# Nanobody Variants Against a DUF2642 Domain-Containing Protein

The target is a DUF2642 domain-containing protein from Paenibacillaceae.

Target sequence: MDFSEILATFIGRTVEIIQTNQFLQGQLRSATDGFITVEVVSSNYIPTSQVVTVLNESISFVRILPL

Starting nanobody, numbered sequentially along the chain: EVQLQASGGGLVQAGGSLRLSCAASGRTGSIFLSAWFRQAPGKEREFVTAINLLEGNTSYTDSVKGRFTISRDNAKNTVYLEMNSLKPEDTAVYYCATLFKDGDDIVIPRGQNFYWGQGTQVTVSS

Structure prediction before any mutation:
Amino acid sequence: MDFSEILATFIGRTVEIIQTNQFLQGQLRSATDGFITVEVVSSNYIPTSQVVTVLNESISFVRILPL
Amino acid sequence: EVQLQASGGGLVQAGGSLRLSCAASGRTGSIFLSAWFRQAPGKEREFVTAINLLEGNTSYTDSVKGRFTISRDNAKNTVYLEMNSLKPEDTAVYYCATLFKDGDDIVIPRGQNFYWGQGTQVTVSS
Repeated sequence: MDFSEILATFIGRTVEIIQTNQFLQGQLRSATDGFITVEVVSSNYIPTSQVVTVLNESISFVRILPL
Repeated sequence: EVQLQASGGGLVQAGGSLRLSCAASGRTGSIFLSAWFRQAPGKEREFVTAINLLEGNTSYTDSVKGRFTISRDNAKNTVYLEMNSLKPEDTAVYYCATLFKDGDDIVIPRGQNFYWGQGTQVTVSS
């Protein structure tokens, strides 16, 4: 059972994706071999969302936020 | 720390059934995922099945789909593996393994950090 298979059990949860020089927070949408996708809400004034693709190799760890 | 006690192995004829148990005891954080792995003689340990104890989702390796079922009893801190339609290639030492959260903090590193229990032998004769 690899990293992406573990993450796939948390699809729908809010996650923090910790990368070398940055992090990304959003709802985990998919986890596949090689990359994950995260839906990020980008604005408090006019809420918009976009799905961001993150390569697994760029990730140090993922934090699953409490409900 | 945590102790994992795997049991229920034995000798069974092909086509038969067995139920394995993995009882967890002790404390150091909370278990959020339980898994079964197996290792046949001369082979590397391979993934069999897992259950996410927070979300309820399950995962199975292809060779056991439809034959094996993972389940849990949260009151007993026990995870089960029900094995049906057993084949000689299922012969292996079966290990239960866990991932922990630290309080409410679930961190999943790109590398795996499973905690392993002792194995139980399953032997399927033809």

All structures and binding effects described here are computed predictions, not measurements.

## Charged contacts and the CDR loops

The first variant combines E55Y in CDR2 with D105S in CDR3. Binder E55 lies against target F10 and forms a salt bridge with R13, while binder D105 pairs with target R63. Predicted binding is weaker, and the complex cannot be modelled reliably. Removing both acidic partners of these arginines is a plausible cause.

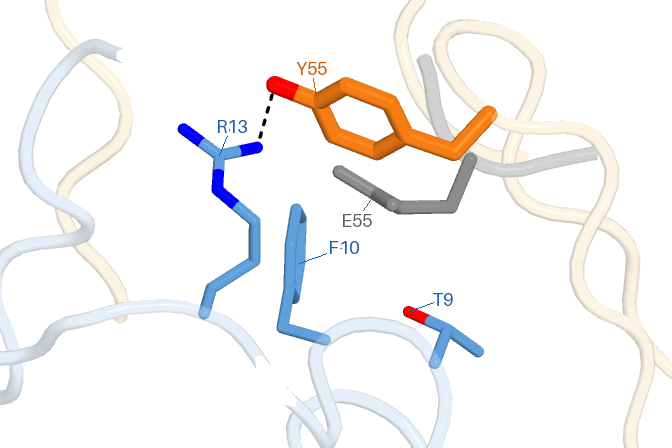
E55Y near target T9, F10 and R13, with the old side chain in gray, the new one in orange and target residues in blue. These views use one predicted model apiece and draw its polar contacts as dashes; the description keeps to bonds found in a majority of the models.

D102Q changes a CDR3 residue with no lasting target contact, and D105E lengthens the partner of target R63. Predicted affinity is higher, so both enter the baseline, the best design so far. E105 keeps the salt bridge, and framework F37 gains contact with target M1. Glutamate's reach may help, although neither substitution is tested alone.

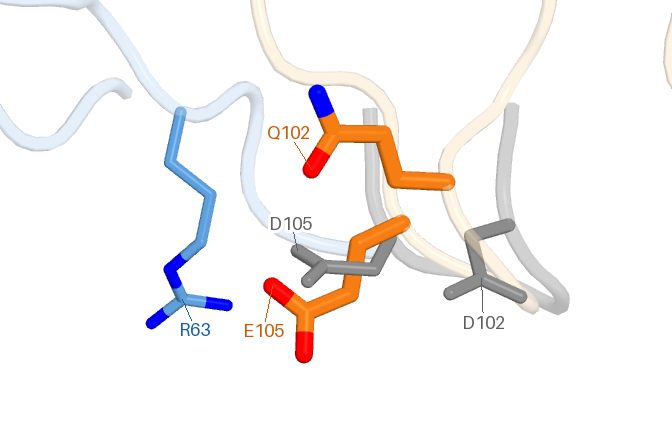
D105E and D102Q, shown with target R63.

Next, L33M replaces a CDR1 leucine resting on target M1, and E55P replaces the partner of target R13. Predicted binding is much weaker. M33 shifts to target I6 and T9, P55 meets target L67, and binder N52 loses its hold on T9. Proline has no charge to offer R13 and may also distort CDR2.

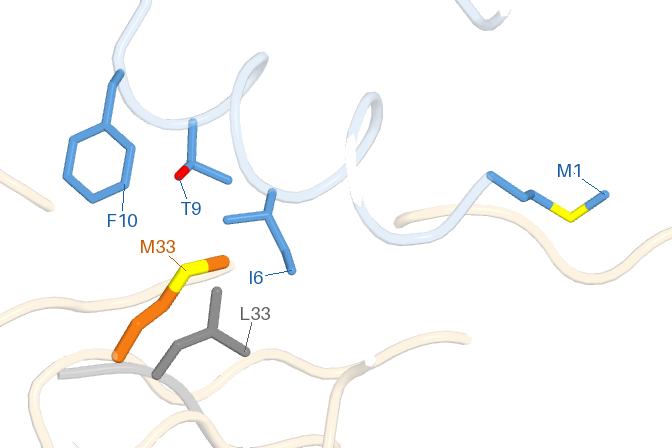
L33M among target M1, I6, T9 and F10.

In CDR3, P109Y alters a residue that grazes target F3, S60 and F61, while F114V shrinks one that covers target M1 and I6. Predicted affinity falls sharply. Y109 lies against F61, but V114 retains only M1, and binder N52 loses its hydrogen bond to target T9. Both lost proline rigidity and reduced coverage of I6 could contribute.

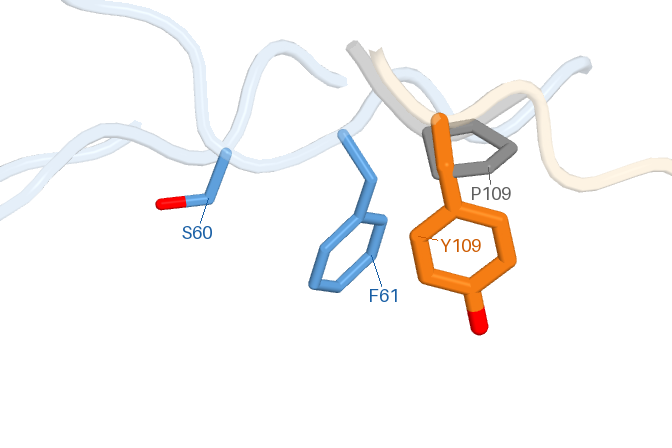
P109Y beside target S60 and F61.

## The helical face around I6, T9 and F10

L33G, N52F and L99Y are introduced together. In the baseline, binder L33 touches target M1, N52 hydrogen-bonds to T9 and contacts F10, and L99 in CDR3 sits on I6. The variant has far lower predicted affinity. G33 makes no stable contact, F52 keeps only F10, and Y99 moves to T9 and F10. Framework contacts also change, suggesting that the larger rings force a less favorable binding position.

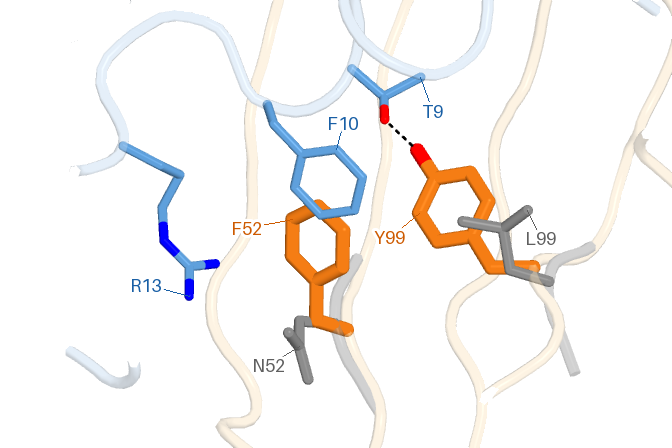
N52F and L99Y with target T9, F10 and R13, the baseline superposed on the variant's pose.

Pairing N52F with E55M replaces the CDR2 side chains that bond to target T9 and R13. Binding is predicted to be much weaker. F52 touches target M1, T9 and F10, but M55 loses steady contact, and binder N57 no longer bonds to the T9 backbone. Nonpolar contact apparently cannot replace this polar network.

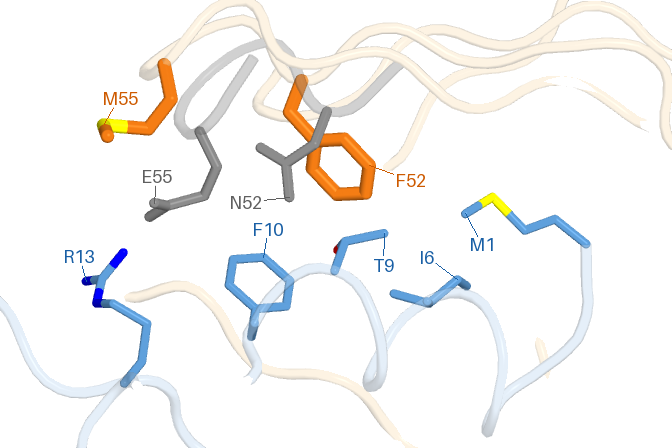
N52F and E55M with target M1, I6, T9, F10 and R13.

E55Y returns alongside Q112W in CDR3. Binder E55 pairs with target R13, and Q112 touches target D2 and hydrogen-bonds to the M1 backbone. Predicted affinity is far lower, with no dependable binding arrangement. Tyrosine removes the charge facing R13, and tryptophan may be too bulky near the target's N-terminus.

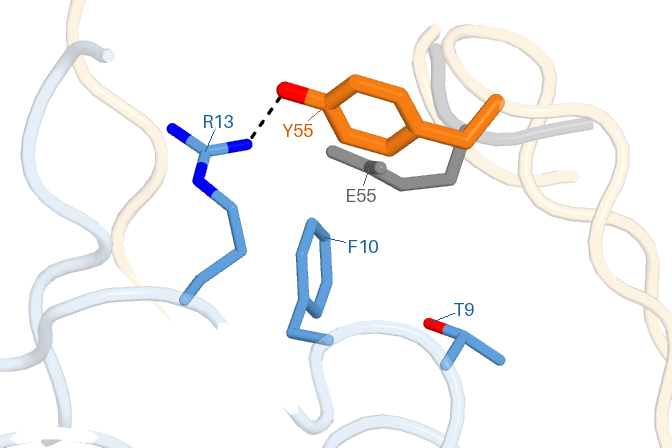
E55Y near target T9, F10 and R13.

F32M and F114N remove aromatic rings from the binder, the CDR1 ring on target F10 and the CDR3 ring on M1 and I6. Predicted binding weakens greatly. The modelled complex is too uncertain to assign contacts, but flexible methionine and polar asparagine probably cover this hydrophobic surface less well.

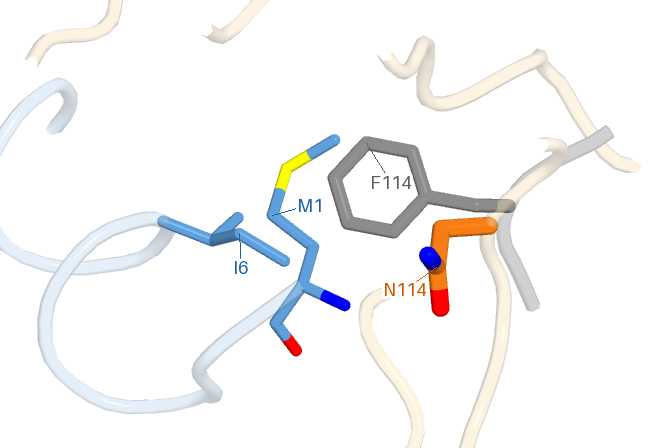
F114N beside target M1 and I6.

V107I enlarges the CDR3 residue on target F61, while Q112P replaces the glutamine at target M1 and D2. Predicted binding is much stronger, and both substitutions join the baseline. I107 stays on F61, and P112 now rests on target I6. Extra nonpolar surface and a stiffer loop are plausible reasons, though the two contributions cannot be separated.

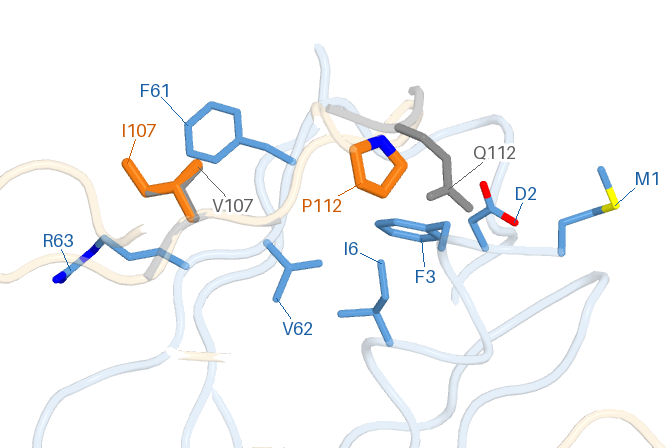
Q112P and V107I with target M1, D2, F3, I6, F61, V62 and R63.

In this baseline, binder L33 and L99 both contact target I6, and E55 pairs with target R13. The next variant changes them through L33A, E55D and L99E. Its predicted affinity is much lower, and no trustworthy pose emerges. Alanine offers I6 less surface, glutamate puts a charge beside it, and the shorter aspartate may struggle to reach R13.

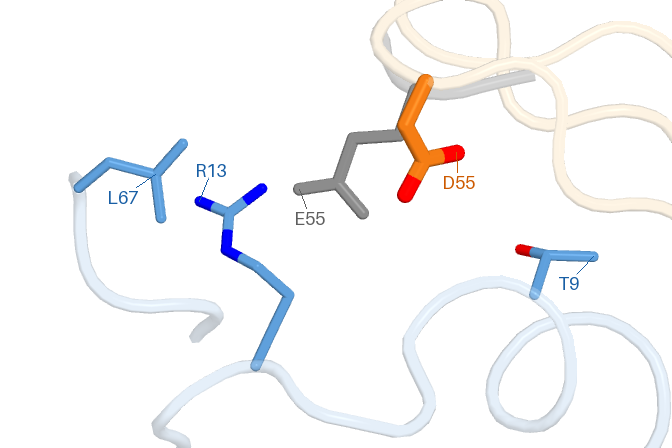
E55D with target T9, R13 and L67, the variant superposed on the baseline's pose.

## The periphery and the strand from S60 to I64

G29S in CDR1 and G111R in CDR3 replace glycines without persistent target contacts, and T58S trims a CDR2 residue that only brushes target T9. Predicted affinity rises, and all three are carried forward. The new residues add no contacts, and binder R110 loses its contact with target F3, so the interface does not explain the gain.

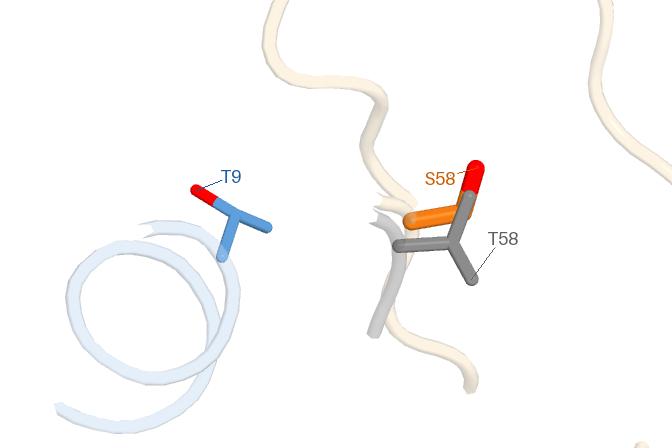
T58S beside target T9.

L99Y and I107E alter the binder residues lying on target I6 and F61, respectively. Much weaker binding is predicted. E107 keeps F61 and forms a salt bridge with target R63, but Y99 has no steady contact, and binder I108 loses target F10 and I64. The new charge pair apparently fails to offset the disrupted hydrophobic packing.

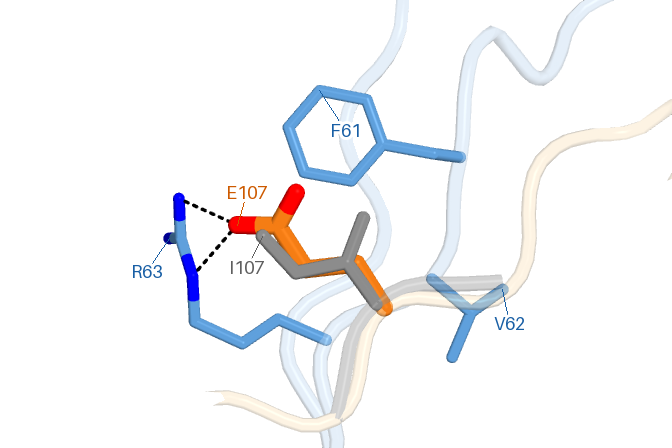
I107E with target F61, V62 and R63.

S58T restores the threonine at the fringe of target T9. It comes with I108V, which shortens a CDR3 side chain nestled among target F3, I6, F10 and I64, at a position whose backbone bonds to V62. Predicted affinity is essentially unchanged, and the baseline stays. T58 remains peripheral, while V108 keeps the backbone bond and contacts F3, I6 and L7. Valine's similar branching may let it fit, despite losing F10 and I64.

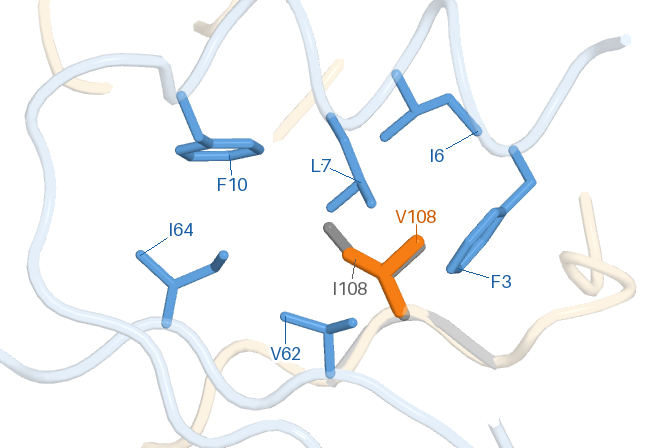
I108V among target F3, I6, L7, F10, V62 and I64.

L33S makes a binder contact with target I6 small and polar, while I108P changes the residue bonded to the target V62 backbone. Predicted binding is far weaker, and the binder cannot be placed with confidence. Proline lacks the amide hydrogen used in strand pairing, and serine probably covers I6 poorly.

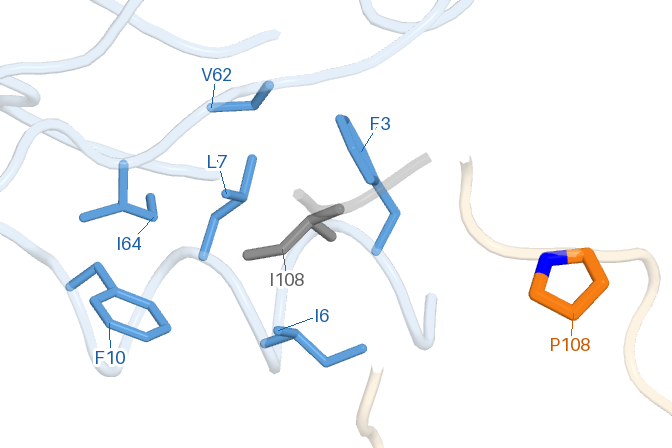
I108P with target F3, I6, L7, F10, V62 and I64, the variant superposed on the baseline's pose.

## The helix from E5 to F10 and the adjoining groove

L33Y puts a ring in place of the binder leucine on target I6, and S59P replaces a CDR2 serine that hydrogen-bonds to the target E5 backbone. Predicted binding is about as strong as before, so neither is retained. Y33 still contacts I6, P59 lies against target T9, and binder N52 gains a hydrogen bond to T9. These contacts may balance the lost bond.

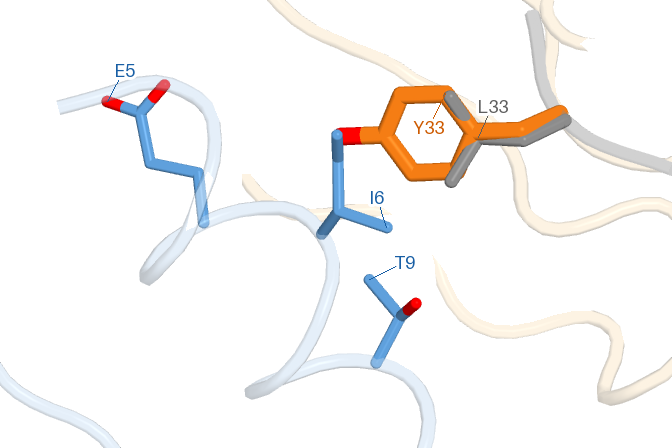
L33Y near target E5, I6 and T9.

S59R replaces the same serine at target E5, while I108P again changes the binder's link to target V62 and the surrounding hydrophobic residues. Predicted affinity is lower. R59 lies along target E5, A8 and T9. P108 touches L7, F10 and I64 but loses F3, I6 and the V62 bond, consistent with proline interrupting the strand pairing.

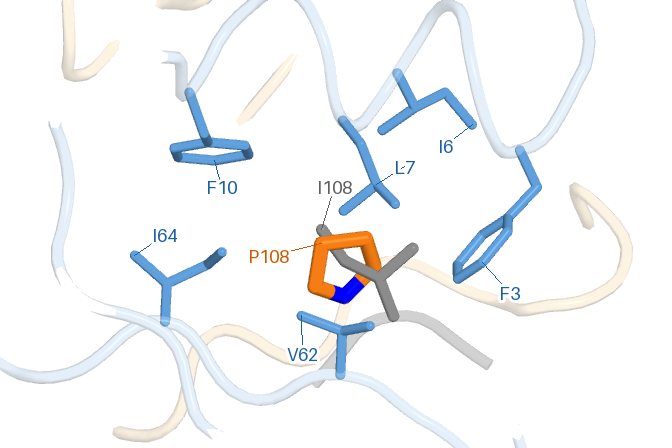
I108P among target F3, I6, L7, F10, V62 and I64.

L99F and F114H both change CDR3 residues that cover target I6. The predicted loss of affinity is large. F99 remains on I6, whereas H114 leaves it and only skims target D2. The more polar histidine may suit this patch poorly, although crowding by F99 cannot be excluded.

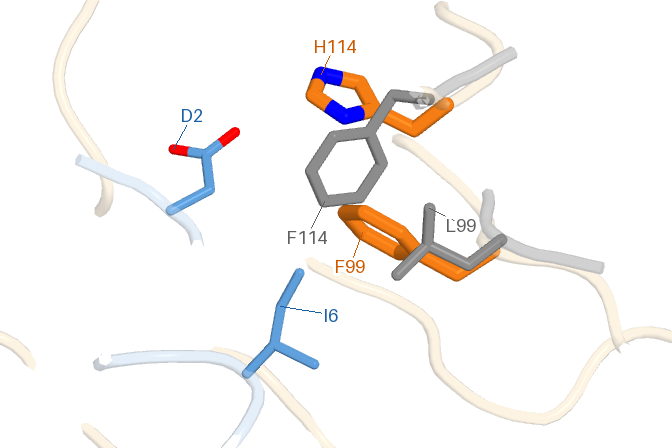
F114H and L99F with target D2 and I6.

L99I, I107L and I108M reshape the CDR3 side chains on target I6, on F61, and among F3, I6, F10 and I64, respectively. Predicted binding is much weaker. I99 scarcely reaches I6, and L107 touches F61 and R63. M108 keeps the V62 backbone bond but otherwise contacts only I6, while binder R110 loses its bond to the target I59 backbone. Shape appears to matter even when hydrophobicity is preserved.

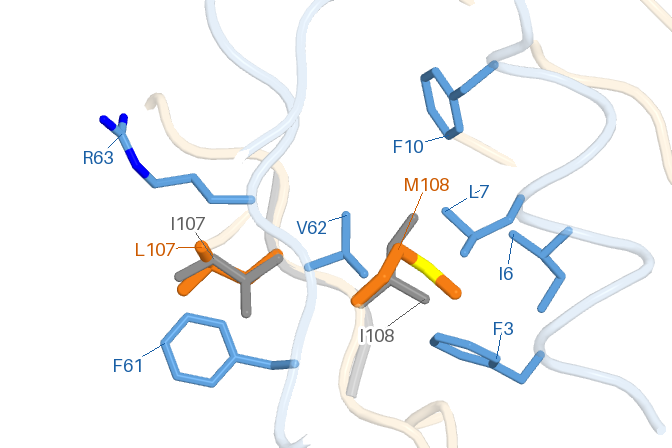
I108M and I107L with target F3, I6, L7, F10, F61, V62 and R63.

## The interface as a whole

The best design carries G29S, T58S, D102Q, D105E, V107I, G111R and Q112P. Its predicted binding is much stronger than that of the starting nanobody, and its interface is modelled with confidence.

Final sequence: EVQLQASGGGLVQAGGSLRLSCAASGRTSSIFLSAWFRQAPGKEREFVTAINLLEGNSSYTDSVKGRFTISRDNAKNTVYLEMNSLKPEDTAVYYCATLFKQGDEIIIPRRPNFYWGQGTQVTVSS

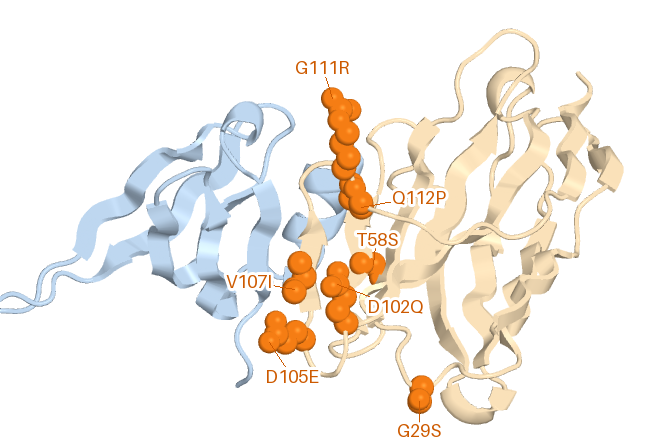
The final complex, with the target in pale blue, the binder in pale orange and side chains that differ from the start as orange spheres.

The predictions favor a binder that pairs with the target's strand while covering the neighboring helix. Binder I106, I108 and R110 make backbone hydrogen bonds to target I64, V62 and S60. Position 108 suits a β-branched side chain, isoleucine or valine, directed into the hydrophobic groove. Isoleucine at 107 covers target F61, while binder F32 and I106 cover F10. Target I6 is best served by binder L99, P112, F114 and a sizeable residue at 33, either leucine or tyrosine.

On the polar side, the predictions favor binder N52 and N57 for hydrogen bonds to target T9, and glutamate at 55 for target R13. They disfavor proline at 108, small residues at 33, phenylalanine at 52, and the tested replacements of binder E55, L99 and F114. Because every variant combines substitutions, these preferences are inferred from recurring patterns, not from isolated effects.